Side-chain replacements in a nanobody against a Clostridioides difficile oxidoreductase

The starting design was a 121-residue nanobody (VHH) that could not be placed reliably on its target, an SDR family NAD(P)-dependent oxidoreductase from Clostridioides difficile. Every structure and binding outcome here was computed, and none was measured.

Target sequence, possibly one domain of the protein: MRKVALVVGGGRSLGEYLSKHLAKVGYNVAIADLNEDNAKKVAEEIKTEFGCKSVGYGCNAIDERQVISTVKAIENDFDRIDLLVYNAGVAVSNKLTDFGY

Starting nanobody: DVQLQESGGGSVQAGGSLTLSCTASGLISDIALMGWYRQAPGKERELIATILINGITVYKDSVQGRFIITRDNTGDNTKSTVTLQMNRLKPEDTAVYYCNTLGFSDMKETWGQGTRVTVSS

Predicted complex (target, then binder):
Amino acid sequence: MRKVALVVGGGRSLGEYLSKHLAKVGYNVAIADLNEDNAKKVAEEIKTEFGCKSVGYGCNAIDERQVISTVKAIENDFDRIDLLVYNAGVAVSNKLTDFGY
Amino acid sequence: DVQLQESGGGSVQAGGSLTLSCTASGLISDIALMGWYRQAPGKERELIATILINGITVYKDSVQGRFIITRDNTGDNTKSTVTLQMNRLKPEDTAVYYCNTLGFSDMKETWGQGTRVTVSS
């Protein structure tokens, strides 16, 4: 059974690259982004380029209720989540320690 | 910019092990990820292992459980070193292995020159 990755912020910039990168290594990819259209576009590109399952979701990642609802929808669509990618970059800060790591 | 130096390739019999090393220098604070690709004769280059800046690792199924990517978190803060421990090597693992990085600021990949791994039966 193919593993499933959820990429938060996966509709743009680094998140988009990582979504495609995970598809390259063999994941089906759920893409969550504030911009639902961007998430869906990246998902379609992944399906076309890699031939794997990918679905885009609109989600405001700072809204815990939306995150929970989105995770449930992903589990319904994919049956599993094996990897969560969140805070993949530090584009808005100087160091990862600024995010409590 | 980031500069990459790869090492550790060579020849080994099937069942053996090799460790590849990739050292990044320069603007290493801009690195979002480091990864390993390989290209067998007559085949397309394939991504086999990645380590993200936050420590998450991912592997292609064909190497899962045999290859281990790690980051050296000790020593010189002007360099970033990633190793690929390759165990239980098979003749189909014969390829040129390339290290790469992705930069945050420009979303551009930087590639090493490659190191050859030969696995004989």

Residues are numbered sequentially along each chain, not by an antibody scheme. Each step made one or more replacements in the working design, the best nanobody up to that point, and was judged against it.

Step 1. E109Q removed a negative charge from CDR3, where the glutamate had no assignable contacts. With E109Q, predicted binding came out weaker than for the working design. The variant also lacked a reliable pose, so no particular interaction explained the loss. E109 stayed.

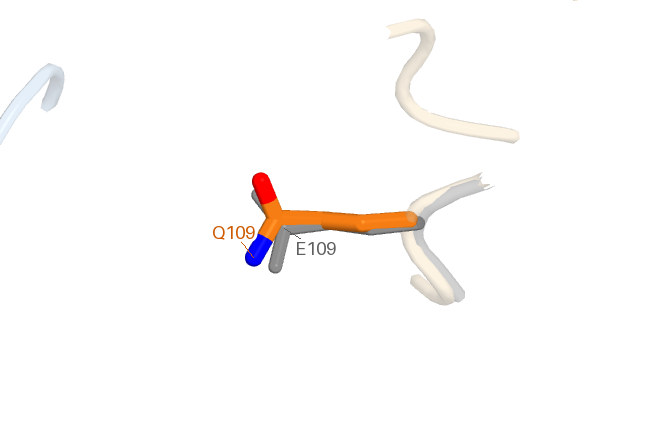
E109Q with the old binder laid onto the new pose, in the close-up colours of gray for the old side chain, orange for the new and blue for target residues, none of which is near enough to draw here. Only one of the repeated predictions is pictured each time, with dashes for its possible hydrogen bonds; the text counts only contacts that most of the models share.

Step 2. Y59M exchanged an aromatic CDR2 residue, with no known partner, for a flexible nonpolar one. The variant was predicted to match the working design in affinity. Its placement remained uncertain, which left little to learn about the position, and Y59 was kept.

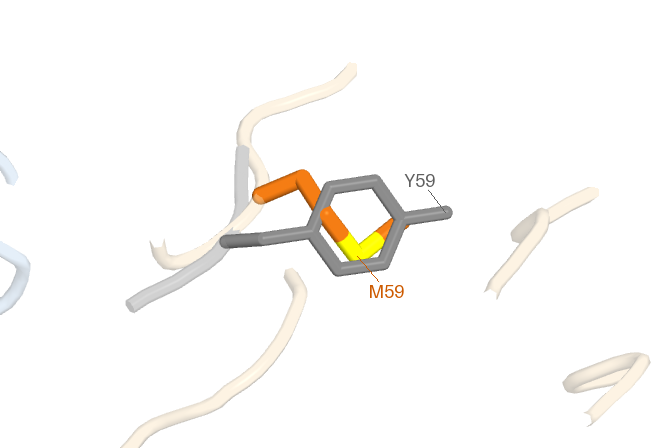
Y59M, with no target residue close enough to be drawn.

Step 3. N54D + I56V + L102M added a charge and shortened a side chain in CDR2, and put methionine in CDR3. None of the old residues had defined contacts. Owing to these replacements, the modelled complex weakened. No dependable pose emerged and the loss could not be assigned to any one of them, so the set was dropped.

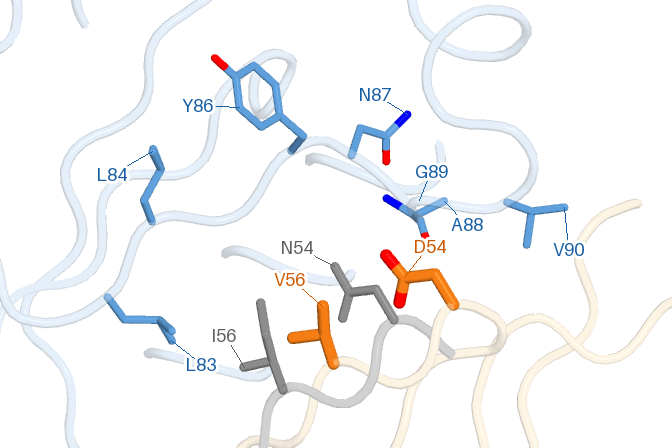
I56V and N54D, shown with the target's L83, L84 and Y86 through V90.

Step 4. L52Q put a polar amide in place of a CDR2 leucine whose contacts were unknown. The binder bearing L52Q was predicted to engage the target less tightly than the working design. Losing nonpolar surface may have mattered, but the variant had no settled pose to support that idea. L52 remained.

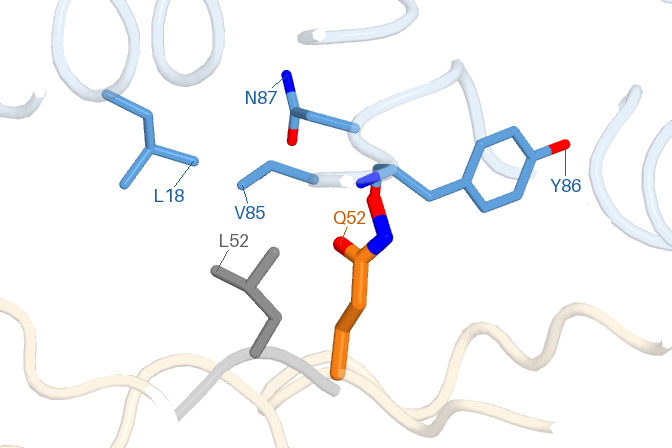
L52Q, shown with the target's L18, V85, Y86 and N87.

Step 5. I56V, this time alone, took a methyl group from a CDR2 residue that still had no assigned partner. Predicted binding was flat, and the pose stayed unresolved. This suggested that the loss in step 3 involved N54D, L102M or the combination. The working design kept I56.

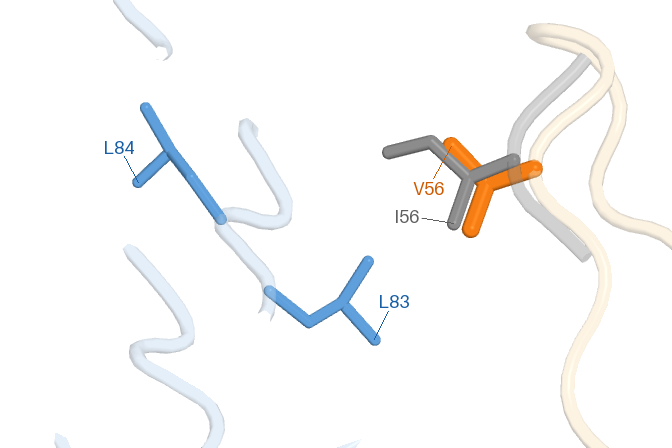
I56V, shown with the target's L83 and L84.

Step 6. A32V enlarged a small CDR1 residue, likewise without established contacts. With A32V, predicted binding came out stronger than for the working design. The nanobody now took a credible pose, with V32 resting against L14 in a helix of the target. The branched side chain probably reached a nonpolar surface that alanine covered poorly, helping to fix the orientation. The variant became the working design.

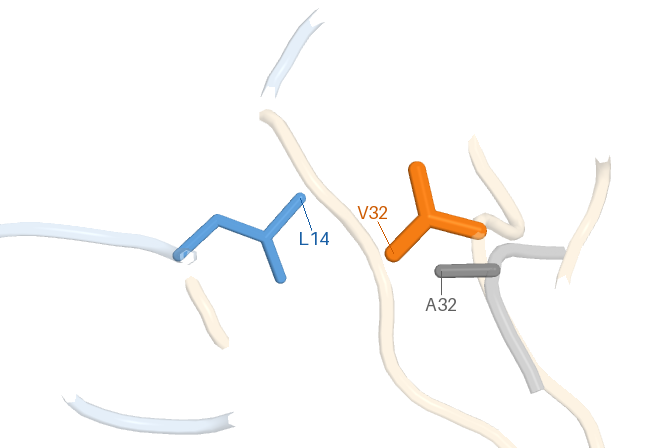
A32V, shown with the target's L14.

Step 7. I53T + N54S + L102Q placed small polar residues in CDR2 and an amide in CDR3. I53 had made no consistent contact, N54 had grazed the target's A91, V92 and L96, and L102 had lain against the target's Y17. The variant showed a large loss of predicted affinity, and its pose became unreliable. L102Q was a plausible cause, since it made a nonpolar contact residue polar, but it was not tested alone. All three were discarded.

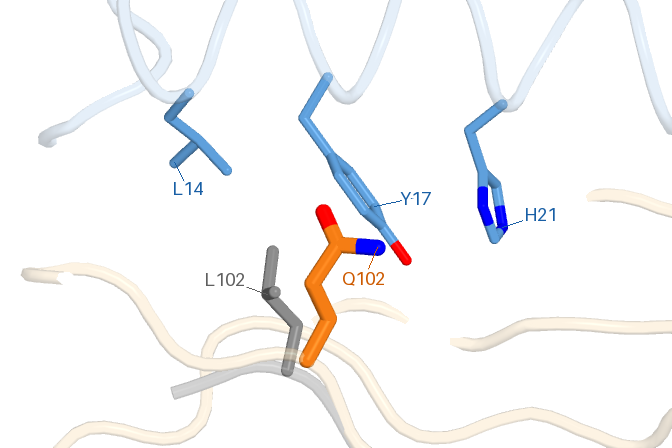
L102Q with the variant laid onto the earlier design's pose, shown with the target's L14, Y17 and H21.

Step 8. N54T changed only the CDR2 asparagine that had brushed the target's A91, V92 and L96. The modelled complex held about as well as before. T54 settled against G89 in a target loop, and the binder's M107 gained contact with the target's S13. These contacts apparently added little beyond what they displaced, and N54 was retained.

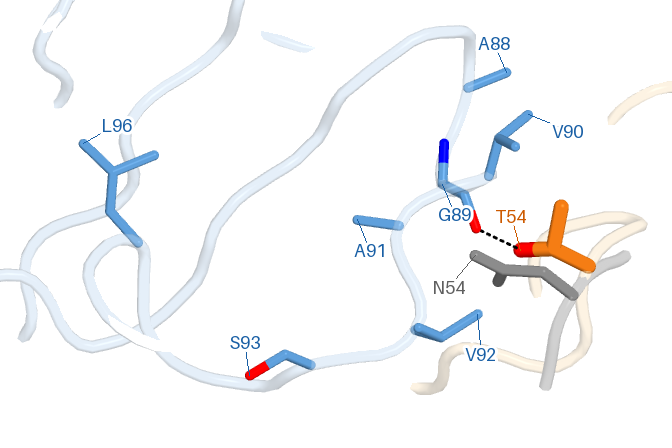
N54T, shown with the target's A88 through S93 and L96.

Step 9. T57L put a larger, nonpolar side chain at a CDR2 position that had no lasting contact with the target. The binder bearing T57L was predicted to engage as tightly as the working design. L57 found no steady partner either, which probably explained the indifference. The binder's L52 and I56 did reach the target's L18 and V85, respectively, but with no net benefit. T57 stayed.

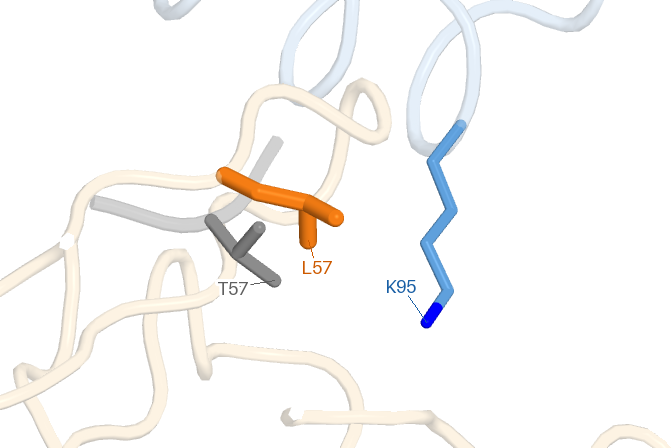
T57L, shown with the target's K95.

Step 10. L102Y put an aromatic ring in place of the CDR3 leucine that lay against the target's Y17. Predicted binding was up. Y102 touched both L14 and Y17 of the target, and the pose shifted. The binder's I56 gained the target's strand residue L83, while its M107 left L14 and Y17 for S13. A broad ring probably covered these neighbouring helix residues better than leucine had, although the rearrangement may also have contributed. L102Y joined A32V in the working design.

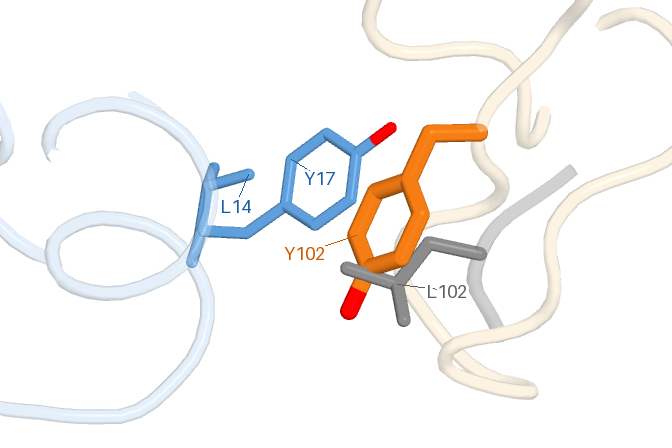
L102Y, shown with the target's L14 and Y17.

Step 11. I31L moved the branch point of a CDR1 side chain that had no regular contact with the target. With I31L, predicted binding came out far weaker than for the working design. L31 made no regular contact either, but the pose moved. Direct contacts did not explain the loss; isoleucine may have supported the loop shape that presented neighbouring V32. I31 was kept.

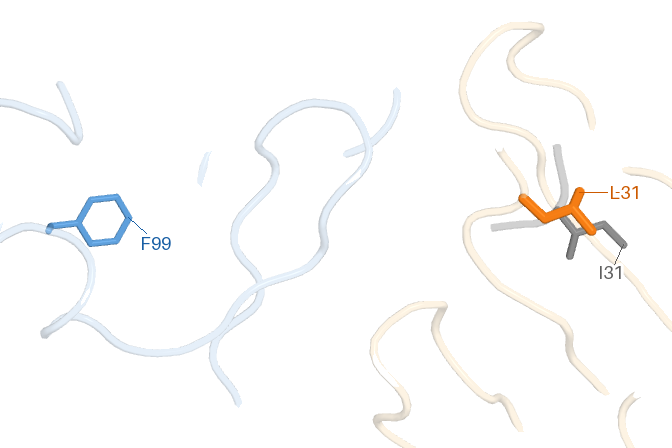
I31L, shown with the target's F99.

Step 12. Y102T replaced the CDR3 ring spanning the target's L14 and Y17 with a small hydroxyl-bearing side chain. The variant lost predicted affinity. T102 kept contact with Y17 and formed a hydrogen bond to it, but no longer reached L14. The binder's M107 returned to L14 and Y17, while its L33 lost Y17, its I56 lost L83, and its K60 lost a hydrogen bond to the backbone of the target's K24. The new bond apparently could not make up for reduced coverage and the losses elsewhere. Y102 remained.

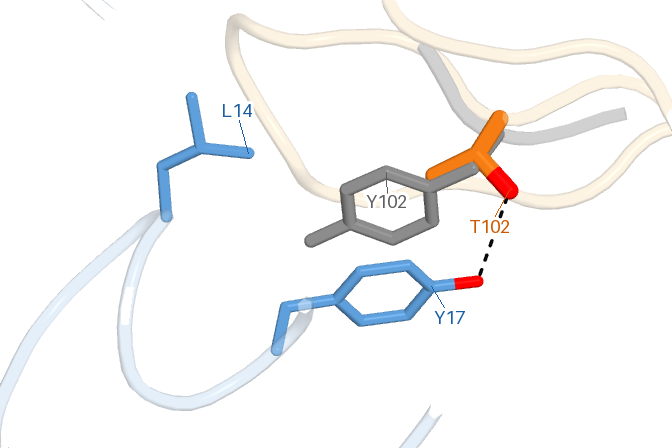
Y102T, shown with the target's L14 and Y17.

Step 13. I28T + S29F + Y102F altered two CDR1 residues with no stable target contacts and removed the hydroxyl from the CDR3 ring lying on the target's L14 and Y17. Owing to this set, the modelled complex weakened greatly, and the binder could no longer be placed with confidence. Phenylalanine preserved the ring, so a disturbance of CDR1 seemed the likelier reason, though no replacement was isolated. None was carried forward.

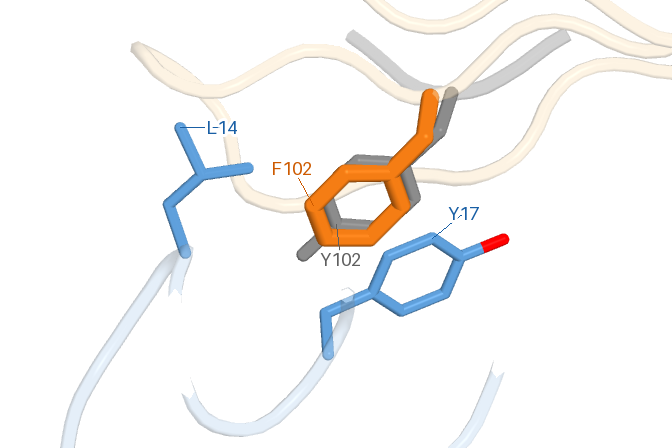
Y102F, shown with the target's L14 and Y17.

Step 14. V58N introduced an amide in CDR2, where valine had nestled among the target's helix residues L22 and V25 and its loop residue Y27. The binder bearing V58N was predicted to engage far less tightly than the working design, and it had no dependable pose. Asparagine is close to valine in size, so polarity was the likely problem: this nonpolar patch would offer little in return for stripping water from an amide. V58 stayed.

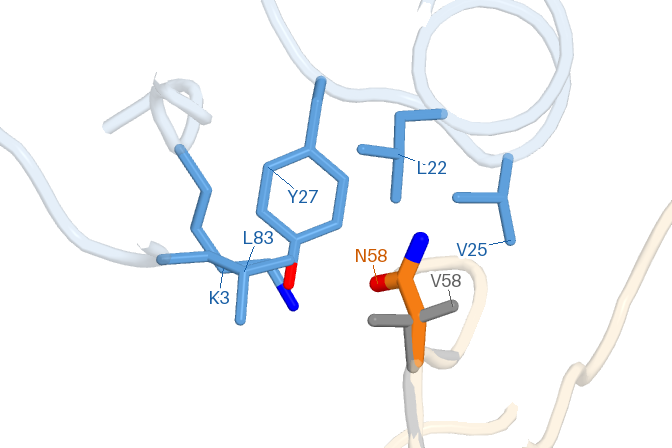
V58N with the variant laid onto the earlier design's pose, shown with the target's K3, L22, V25, Y27 and L83.

Step 15. T50Y put a large ring in place of a CDR2 threonine that both touched and hydrogen-bonded to the target's H21. Predicted binding was sharply down, with no reliable placement. Tyrosine also has a hydroxyl, but carries it much farther from the backbone, so it probably broke the bond and crowded the helix. T50 was retained.

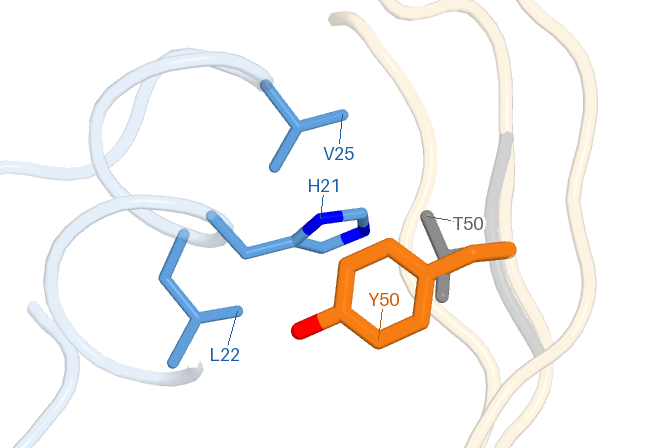
T50Y with the variant laid onto the earlier design's pose, shown with the target's H21, L22 and V25.

Step 16. I53R + Y102F + F104S added a charge to CDR2 and removed a hydroxyl and a ring from CDR3. In the working design, I53 had touched the target's L96, Y102 its L14 and Y17, and F104 its L14 and L96. With these replacements, predicted binding came out stronger. The pose shifted: F102 still covered L14 and Y17, R53 only grazed G89, S104 only grazed L14, and the binder's I56 gained the target's V92. Giving up the L96 contacts may have let the nanobody sit better, but no single replacement could be credited. The result did show that phenylalanine could serve at 102, and all three entered the working design.

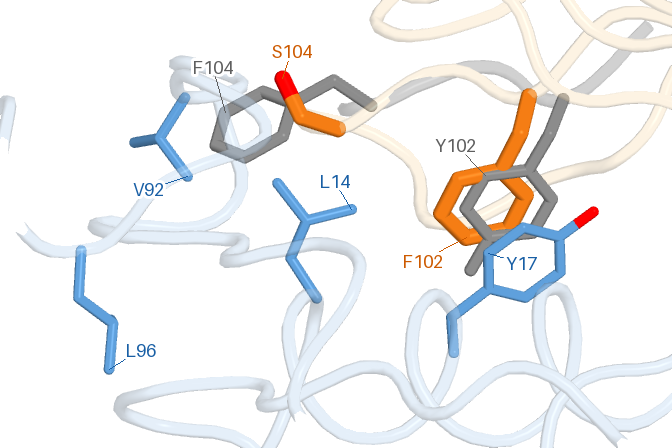
Y102F and F104S, shown with the target's L14, Y17, V92 and L96.

Step 17. L33E + Y59H + S104F put a charge in CDR1, changed a CDR2 ring and restored the phenylalanine at 104 in CDR3. L33 had rested on the target's H21, while Y59 and S104 had made only glancing contact with its V25 and L14, respectively. The variant suffered a large loss of predicted affinity and had no trustworthy pose. Burying glutamate where leucine had sat may have been costly, but the other replacements could also have contributed. The set was dropped.

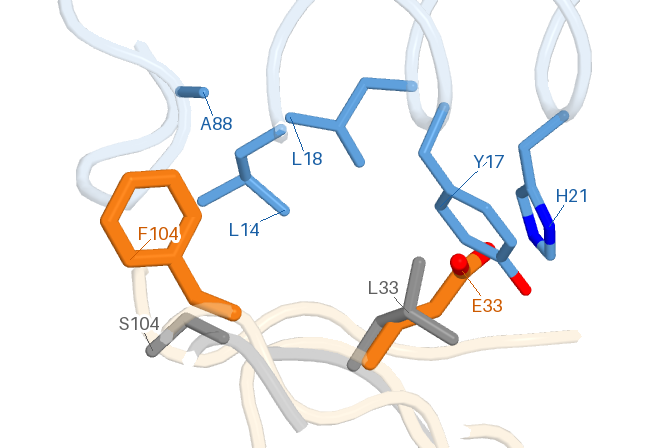
L33E and S104F with the variant laid onto the earlier design's pose, shown with the target's L14, Y17, L18, H21 and A88.

Step 18. L33I + L52I + V58Y changed the branching of a leucine in each of CDR1 and CDR2 and enlarged a CDR2 valine. L33 had lain against the target's H21, L52 had brushed its L18, and V58 had fitted among its L22, V25 and Y27. Owing to these replacements, the modelled complex weakened severely and its pose became uncertain. Tyrosine may have been too large for the valine's site, though the isoleucines could have distorted the fit as well. The working design was unchanged.

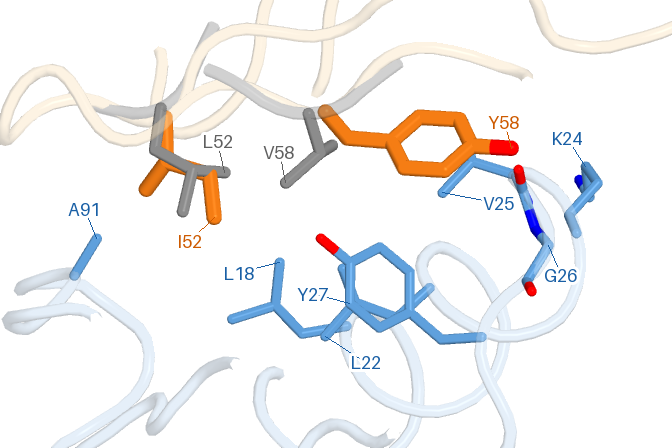
V58Y and L52I with the variant laid onto the earlier design's pose, shown with target residues including L18, L22, V25 and Y27.

The best design overall came from step 16 and differed from the start by A32V + I53R + L102F + F104S. It was predicted to bind far better than the starting nanobody, with an interface modelled at moderate confidence.

Final nanobody: DVQLQESGGGSVQAGGSLTLSCTASGLISDIVLMGWYRQAPGKERELIATILRNGITVYKDSVQGRFIITRDNTGDNTKSTVTLQMNRLKPEDTAVYYCNTFGSSDMKETWGQGTRVTVSS

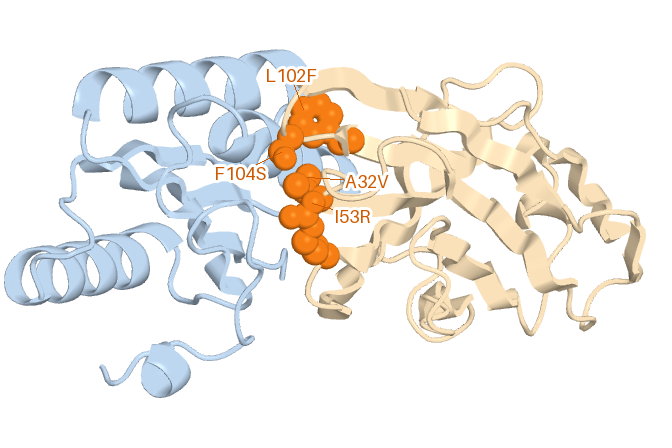
The whole final complex, with the target in pale blue, the binder in pale orange and the side chains that differ from the start as orange spheres.

The predictions favored a binder that followed the target's helical surface from L14 to V25. At one end, they favored valine at binder position 32 against the target's L14, and an aromatic ring at 102 across L14 and Y17. The binder's M107 added contact with the target's S13 and L14, and its E109 hydrogen-bonded to Y17. In the middle, the target's H21 was met by the binder's nonpolar L33 and small, hydrogen-bonding T50.

At the other end, the predictions favored a compact nonpolar residue, V58, against the target's L22, V25 and Y27. The binder's framework also took part: L47 lay against the target's H21, K24 and V25, while Y37 hydrogen-bonded to K24 and K60 to its backbone. These framework residues were never varied. Away from the helix, the binder's I56 rested on the target's V92.

The clearest things to avoid, on these predictions, were a polar amide at binder position 58, a bulky ring at 50, a small polar residue at 102, and leucine at 31, even though that position made no steady contact. Glutamine at 52 or 109 was also disfavored, though only in the poorly placed starting design. The evidence against glutamate or isoleucine at 33 and tyrosine at 58 was less direct, because each came with other replacements. Overall, the models favored well-fitted nonpolar coverage of the helix, with its hydrogen bonds to Y17, H21 and K24 preserved.